Tuning a nanobody against a bacterial polyketide cyclase

The starting design is a 120-residue nanobody that lies across the strands and neighboring helices of a bacterial polyketide cyclase.

Target sequence: MKRIGLLLIMVSVSMLQASETKVENVLNGYMNAWAEHNISKIDSYYNQNVIWYDLPSDTTTKGKKEVTKAITDAFMAYVPDMYWVKTGDVFVSGNTITYEWTYGGTFSGLWGKTKITNKKFSIKGISTTTVDENGKIIAQKDYYDLYGFQTQLGL

Starting nanobody: QVQLQESGGGLVQAGGSLRLSCAASGSISGMAQLGWYRQAPGKQRELVAAIFSGDHIVYANSVKGRFTISRDNAANTVYLQMNSLKPEDTAVYYCNVQERKSVTRRTSYWGQGTQVTVSS

Folding the sequences together gives this model.
């Protein structure tokens, strides 16, 4: 009883530390792949059934293929010099990490029907990233300063 | 095709300062990103500071106000001034330079790293 109880306590503490380190390492690797503009590496972080929620538009993109296409077609195509980096506080709860960030670059593309050319921007936001038991991202939820974004784009 | 060599690491007491240098074998003036990353044991590399296209500079929250990234294009050198060092800053620091190849591809060049150890 005494030996079994001590072993269970040690195992539980070890599993908590491994889980928190695992989700932080996943996020850091994921954001490093973004920093390199490496689409194949970014894609490798996703669960097949990943969701991406965007609060400002209230839209959800479902599926690894659809999320990766959005990255290529919008984020990197319209903002080829984009950067996305952690710049604030980080909180971990189980397999979910919440983190503040900065996203910026030079926007050239369409915002709805409006053509935007060569507009620099830098905006702040917060996201949650949730991983599955295999360390694949199953949910990415983004919350950011849409008013600041539109203002910097001249909208 | 760019080689990077870091220097300036070492052992320093908490509250002290170090200046890291990264000498590049070629021009850095056209690069998409110039940056410093660090890696503590058991962790992935994390961004410390970067200069992006258009001279946007970003710092990790943990170093903001204490660290300063800069560049000297004539010397093909990137710097990291580290002030008010804390034991939590202990890591191997890597210089990173990224060359844009296309919209969805960059080539990253990395130095071999320099150890920074901050004693309490």
């Amino acid at each position: 009883m005494k030996r079994i109880g001590l072993l269970l306590i040690m195992v539980s503490v070890s599993m908590l530390q491994a889980s928190e380190t695992k989700v932080e390492n996943v996020l850091n690797g994921y954001m490093n792949a973004w920093a390199e503009h490496n689409i194949s590496k970014i894609d490798s972080y996703y669960n097949q059934n990943v969701i991406w929620y965007d609060l400002p538009s209230d839209t959800t993109t479902k599926g690894k293929k659809e999320v990766t296409k959005a990255i290529t077609d919008a984020f990197m195509a319209y903002v080829p010099d984009m950067y996305w980096v952690k710049t604030g506080d980080v909180f971990v709860s189980g397999n979910t990490i919440t983190y503040e960030w900065t996203y910026g670059g030079t926007f050239s593309g369409l915002w709805g029907k409006t053509k935007i050319t060569n507009k620099k921007f830098s905006i702040k936001g917060i996201s949650t990233t949730t991983v599955d038991e295999n360390g694949k991202i199953i949910a990415q939820k983004d919350y950011y300063d849409l008013y600041g974004f539109q203002t910097q784009l001249g909208l | 095709q760019v080689q990077l060599q870091e220097s300036g690491g070492g052992l320093v007491q908490a509250g002290g300062s170090l200046r890291l240098s990264c000498a590049a074998s070629g021009s850095i003036s056209g690069m998409a990103q110039l940056g410093w990353y660090r890696q503590a044991p058991g962790k992935q590399r994390e961004l410390v500071a970067a200069i992006f296209s258009g001279d946007h500079i970003v710092y990790a929250n943990s170093v903001k106000g204490r660290f300063t990234i800069s560049r000297d294009n004539a010397a093909n050198t990137v710097y990291l001034q580290m002030n008010s060092l804390k034991p939590e800053d202990t890591a191997v620091y890597y210089c990173n330079v990224q060359e844009r190849k296309s919209v969805t591809r960059r080539t990253s060049y990395w130095g071999q790293g320099t150890q920074v150890t901050v004693s309490s």

Residues are numbered sequentially along each chain, not by an antibody scheme. The nanobody's CDR2 loop gathers around target Tyr83, CDR3 reaches target Ala35 to His37, Met76 and Pro80, and the framework meets target Asn25, Val85 and Thr87. No experiment stands behind these structures or binding outcomes; all are predictions.

The first mutant is Arg100→Tyr/Arg106→Glu, in CDR3. Arg100 rests on target Pro80, while Arg106 lies against target Glu36 and hydrogen bonds to His37. Affinity is estimated to be lower than that of the start, which remains the working design. The mutant cannot be placed reliably on the target. A new negative charge beside Glu36 may hurt, but the two edits are not separated.

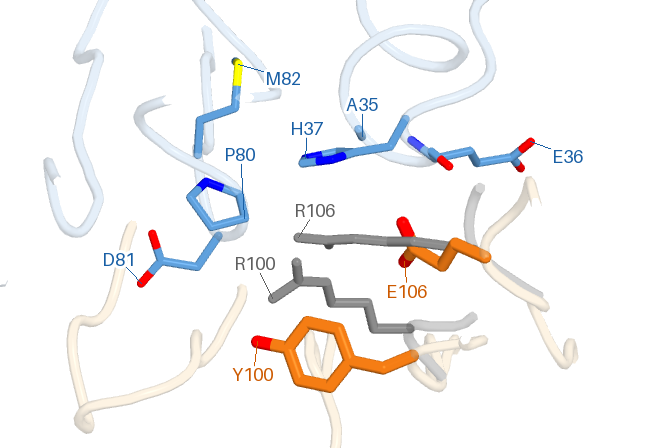
Arg100→Tyr/Arg106→Glu laid onto the earlier pose, with old side chains gray, new ones orange, and target residues including Glu36, His37 and Pro80 blue. Throughout, dashed lines are the polar contacts of just the one model drawn; the discussion ignores those that don't recur across predictions.

Phe52→Tyr/Gln98→Ile changes a CDR2 ring that sits on target Tyr83 and a CDR3 amide that hydrogen bonds to the backbone of target Ala35. The predicted result is a gain in binding, and both edits are kept. Tyr52 stays on Tyr83, Ile98 packs against Ala35, and binder His56 and Arg106 gain hydrogen bonds to Tyr83 and Ala35, respectively. These may outweigh some packing lost elsewhere, though neither edit can be credited alone.

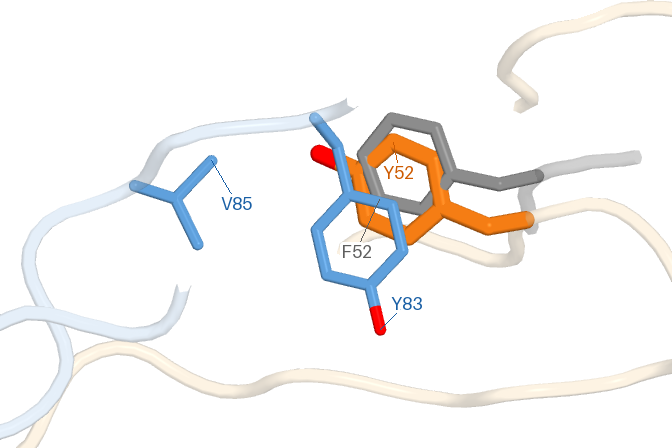
Phe52→Tyr beside target Tyr83 and Val85.

Tyr52→Phe/Val103→Ser takes the hydroxyl off the ring on target Tyr83 and replaces a CDR3 valine that grazes target Pro80. This mutant is predicted to bind far more weakly than the working design and is dropped. No dependable pose emerges. Since the start accommodates Phe52, suspicion falls on Ser103, perhaps through a change in loop shape.

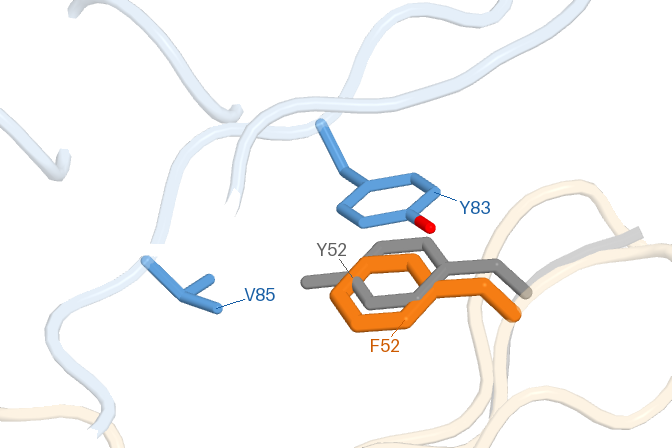
Tyr52→Phe with target Tyr83 and Val85.

Gly54→Asn adds a side chain where CDR2 only brushes target Lys120. The modelled interaction gains greatly in strength, and Asn54 joins the working design. It hydrogen bonds to target Thr106 and the Gly105 backbone, packs against Lys120, and bonds to that lysine through its own backbone. The pose shifts too, with framework Gln44 now bonding to target Asn25 and Asn28. The small amide probably anchors CDR2 to polar groups that glycine cannot reach.

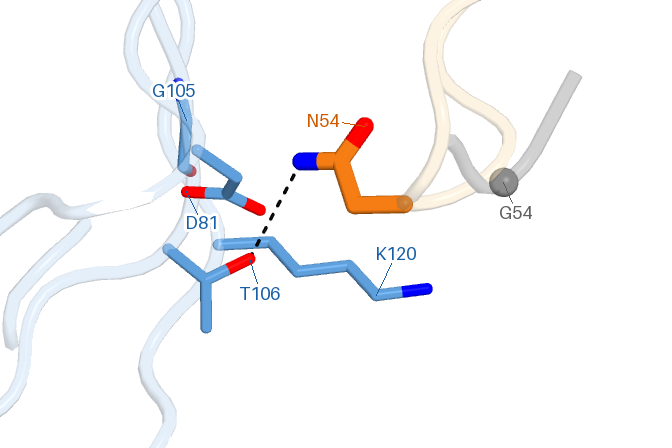
Gly54→Asn among target Gly105, Thr106 and Lys120.

Asn54→Arg/Arg106→Thr replaces that amide along with the arginine that now bonds to target His37 and the Pro80 backbone. Against the working design, the mutant loses heavily on predicted affinity. Its placement is uncertain, but disturbing hydrogen bonds in two loops at once is a plausible cause.

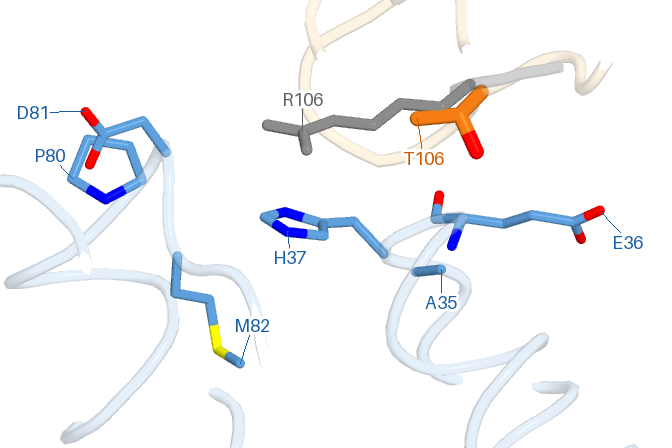
Arg106→Thr laid onto the earlier pose, near target Glu36, His37 and Pro80.

Gln33→Phe/Ser53→Arg/Thr104→Gln alters one residue in each CDR, in light contact with target Val85, Asp81 and His37, respectively. Affinity is estimated to be far lower than the working design's. There is no trustworthy pose to explain why, although three larger side chains could crowd the interface.

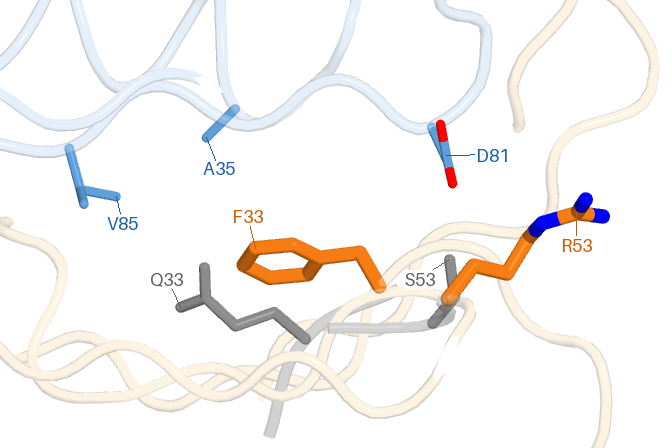
Gln33→Phe and Ser53→Arg with target Ala35, Asp81 and Val85.

Tyr52→Met/Ser53→Lys/Asn54→Ser rewrites the CDR2 stretch that rests on target Tyr83, skims Asp81 and bonds to Gly105, Thr106 and Lys120. The computed result is a large loss of binding, so the working design stands. The mutant finds no convincing position, possibly because it gives up both the ring and the amide.

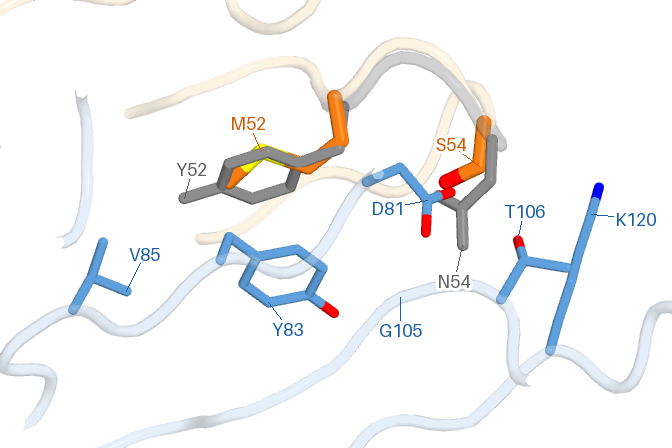
Tyr52→Met and Asn54→Ser near target Tyr83, Gly105, Thr106 and Lys120.

Asp55→Glu lengthens a CDR2 acid that has no lasting contact with the target. This mutant is predicted to bind about as strongly as the working design and is not adopted. Glu55 finds no steady partner either, which likely explains the indifference.

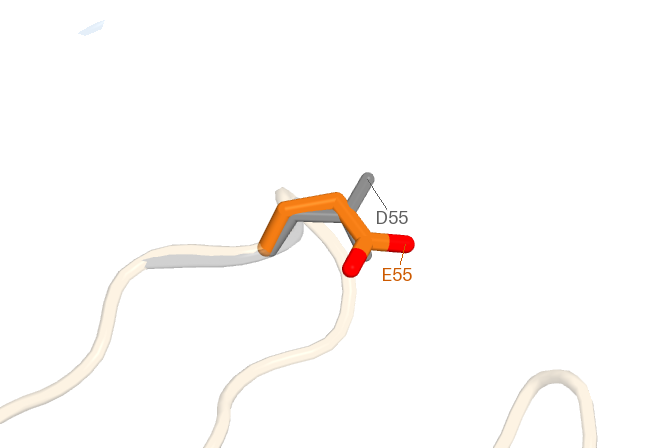
Asp55→Glu, with no target residue near enough to draw.

Tyr52→Phe/Asp55→Glu/Thr104→Tyr combines that swap with edits to the ring on target Tyr83 and the threonine grazing target His37. The modelled interaction gains strength, and all three edits are carried forward. Phe52 touches both Tyr83 and Val85 of the target, while Tyr104 reaches target Ile39 and Met76. Covering those nonpolar side chains with a ring is an appealing explanation. Glu55 is neutral alone, but the contributions of positions 52 and 104 cannot be separated.

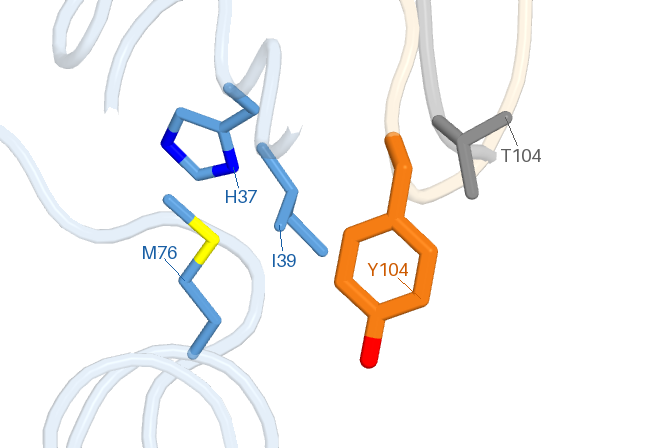
Thr104→Tyr beside target His37, Ile39 and Met76.

Ser53→Lys puts a positive charge where serine lightly touches target Asp81. Against the working design, it loses on predicted affinity. The lysine forms no salt bridge or other steady contact, and binder Tyr104 slips off target Met76. A long, flexible side chain here may unsettle the fit without offering anything in return.

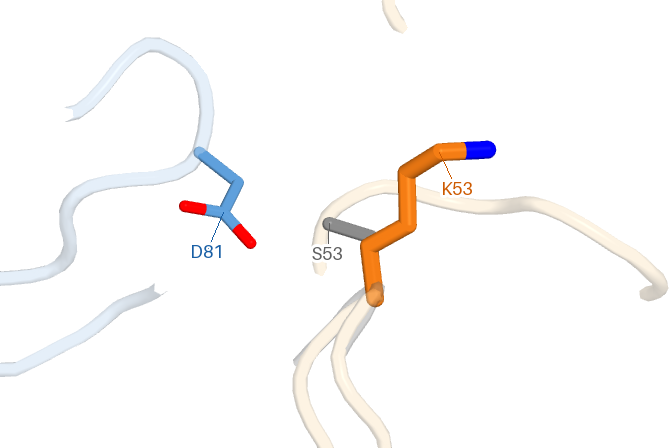
Ser53→Lys near target Asp81.

Arg106→Asn shortens the CDR3 residue that contacts target Glu36, His37 and Pro80. Estimated affinity is close to that of the working design, which keeps its arginine. Asn106 still lies against Glu36 and His37 and bonds to the target Ala35 backbone, while binder Arg100 takes over the bond to Pro80. These replacements seem to compensate, so a positive charge at 106 looks dispensable.

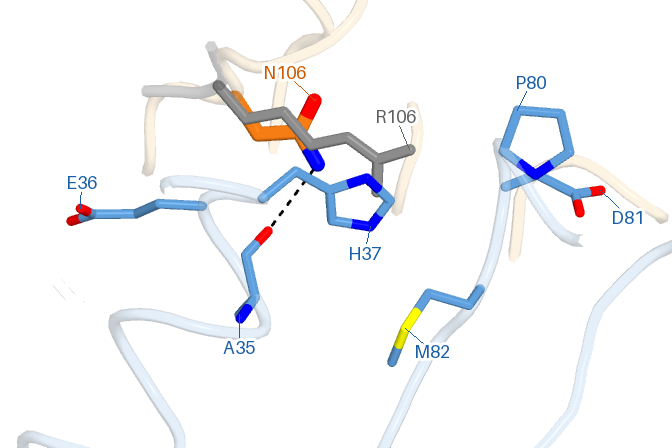
Arg106→Asn with target Ala35, Glu36, His37 and Pro80.

Val58→Leu enlarges a CDR2 residue seated on target Tyr83 and Thr102. The predicted result is a loss of binding, and valine stays. Leucine keeps both partners, but binder His56 loses its bond to the target Phe121 backbone and binder Tyr104 leaves target Ile39. The extra bulk may nudge the surfaces out of register.

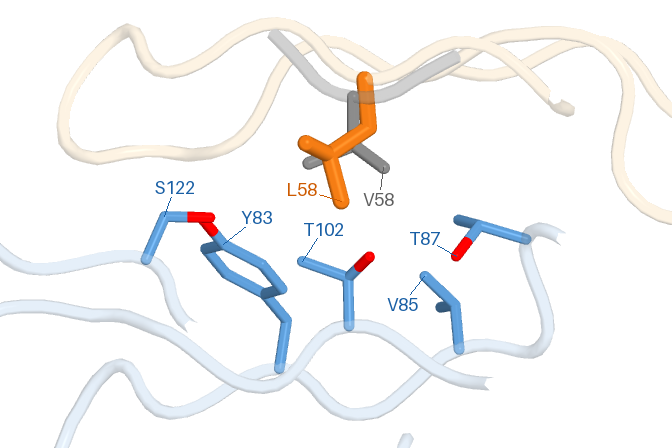
Val58→Leu among target Tyr83, Val85 and Thr102.

Phe52→Val removes the ring spanning target Tyr83 and Val85. This mutant is expected to bind far more weakly than the working design. Valine reaches only Tyr83, and binder Asn54 loses its packing on target Gly105 and its backbone bond to Lys120. The ring apparently both covers the strand and helps position the rest of CDR2.

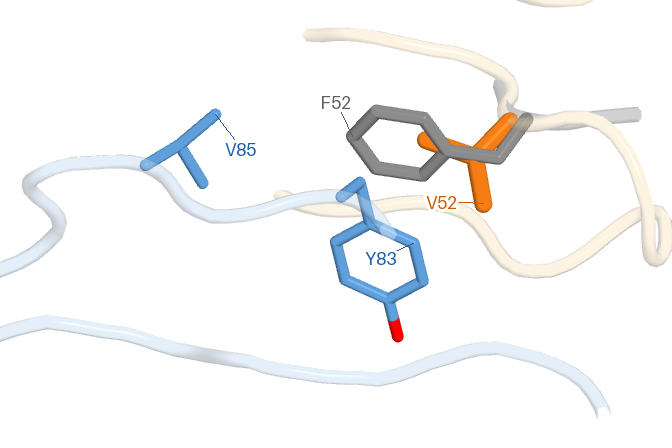
Phe52→Val beside target Tyr83 and Val85.

Val58→Tyr puts a ring in place of the valine on target Tyr83 and Thr102. The modelled interaction loses a great deal of strength. Tyr58 lies along target Val85, Lys86 and Thr87 instead, bonding to the Lys86 backbone, while binder Asn54 loses its bond to target Lys120. As with leucine, the side chain seems too large for valine's seat, and new contacts do not repay the disruption.

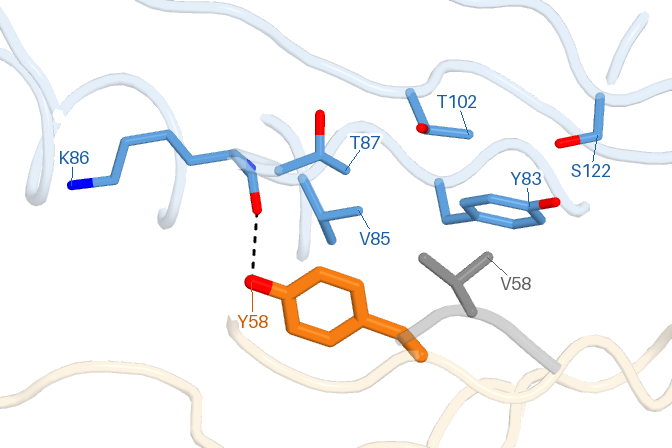
Val58→Tyr with target Tyr83, Val85, Lys86, Thr87 and Thr102.

Ser53→Tyr/Ser108→Ala changes two serines at the fringe of the interface, next to target Asp81 and Glu36, respectively. The mutant ties with the working design on predicted affinity and is not kept. Tyr53 leans on Asp81, and Ala108 stays marginal. Binder Val103 gains contacts while binder His56 and Asn61 lose hydrogen bonds, perhaps an even trade. Position 53 can apparently accept some bulk.

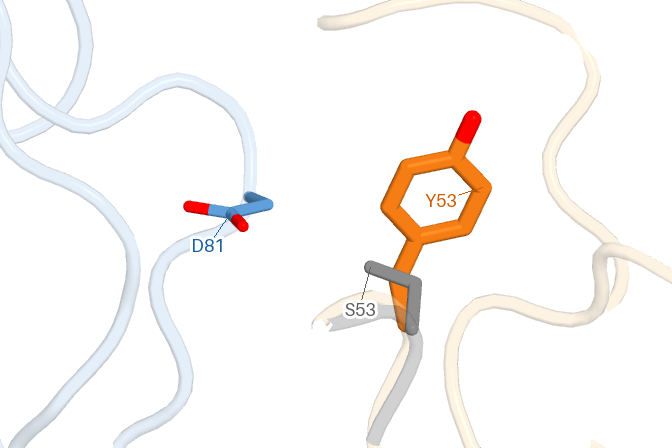
Ser53→Tyr next to target Asp81.

Ile98→Glu/Tyr104→Phe edits CDR3 where isoleucine now just grazes target Ala35 and tyrosine covers target Ile39 and Met76. Affinity is estimated to be lower than the working design's. Both new residues keep those contacts, though binder Phe52 loses target Val85. An acid with no partner may be costly at 98, but the missing hydroxyl at 104 could also matter.

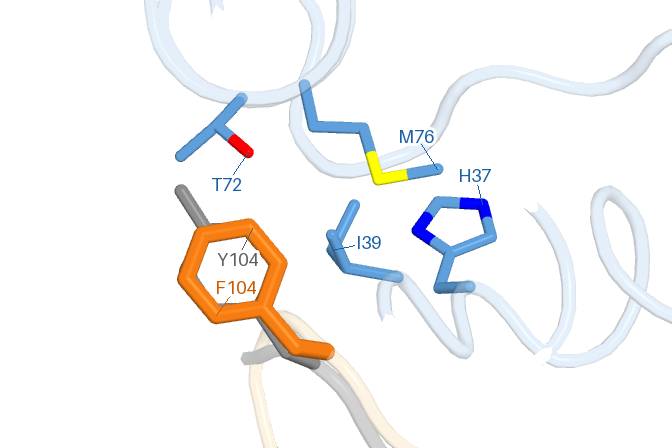
Tyr104→Phe among target His37, Ile39, Thr72 and Met76.

In Gln33→Phe/Phe52→Met/His56→Asp, the glutamine has no steady contact, the phenylalanine spans target Tyr83 and Val85, and the histidine touches target Tyr83, Lys120 and Phe121. The computed result is a large loss of binding. Met52 keeps both partners, and Asp56 holds Tyr83 and forms a salt bridge with Lys120, but no longer reaches Phe121. The charge pair may be a poor substitute for two closely fitted rings, although no single edit can be blamed.

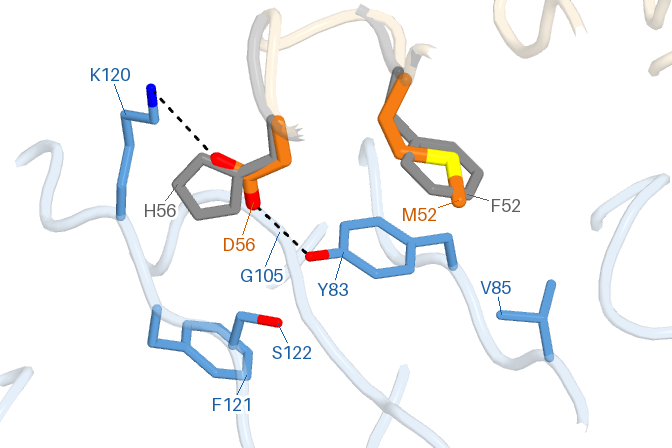
Phe52→Met and His56→Asp near target Tyr83, Val85, Lys120 and Phe121.

Asn54→Tyr/Tyr59→Phe replaces the amide bonded to target Gly105 and a CDR2 tyrosine that brushes target Thr87. This mutant is predicted to bind far more weakly than the working design. Tyr54 holds on to target Lys120 but loses Gly105, and binder His56 parts from target Phe121. Phe59 remains peripheral, so position 54 is the likelier cause.

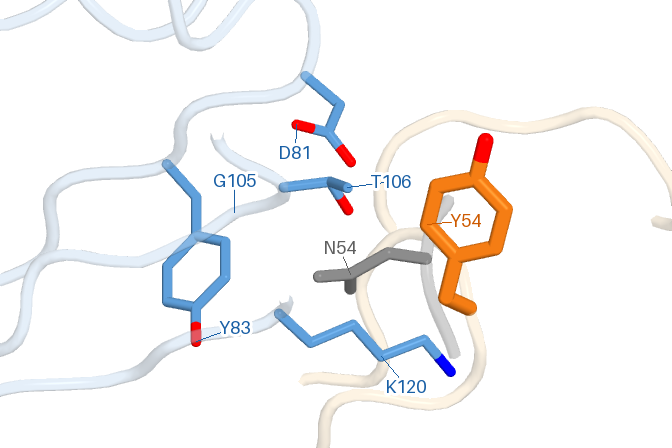
Asn54→Tyr among target Tyr83, Gly105, Thr106 and Lys120.

The best design overall is the one produced by Tyr52→Phe/Asp55→Glu/Thr104→Tyr. With position 52 back to phenylalanine, it differs from the start by Gly54→Asn/Asp55→Glu/Gln98→Ile/Thr104→Tyr. Its interface is modelled with confidence, and its predicted binding is far stronger than the start's.

Final nanobody: QVQLQESGGGLVQAGGSLRLSCAASGSISGMAQLGWYRQAPGKQRELVAAIFSNEHIVYANSVKGRFTISRDNAANTVYLQMNSLKPEDTAVYYCNVIERKSVYRRTSYWGQGTQVTVSS

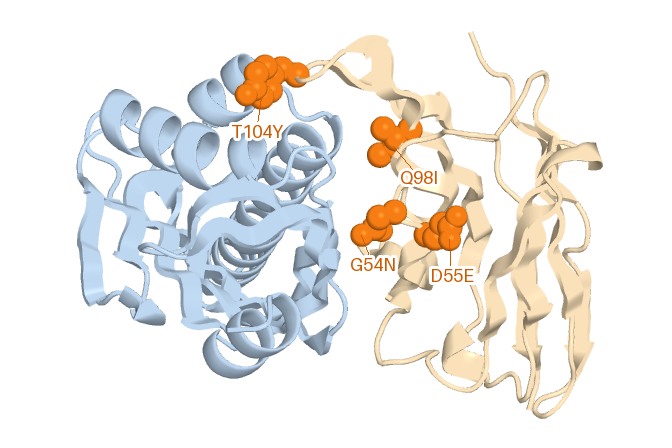
The final complex, with the target pale blue, the binder pale orange and side chains that differ from the start as orange spheres.

On this target, the predictions favor a CDR2 fitted closely around Tyr83 and its neighboring strands. On the binder, that means an aromatic ring at 52, a compact valine at 58, and asparagine at 54 to hydrogen bond with the target backbone, the clearest single gain. His56 probably helps by linking target Tyr83 and Phe121, while framework Gln44, Leu47 and Asn61 extend the interface.

In CDR3, where the evidence comes mostly from combined edits, the predictions favor tyrosine at 104 over target Ile39 and Met76, isoleucine at 98, valine at 103, and arginine or asparagine at 106. Either acid serves at 55. They argue against shrinking 52 to valine, enlarging 58 or putting lysine at 53, and more tentatively against bulky residues at 54 and acids at 56, 98 or 106.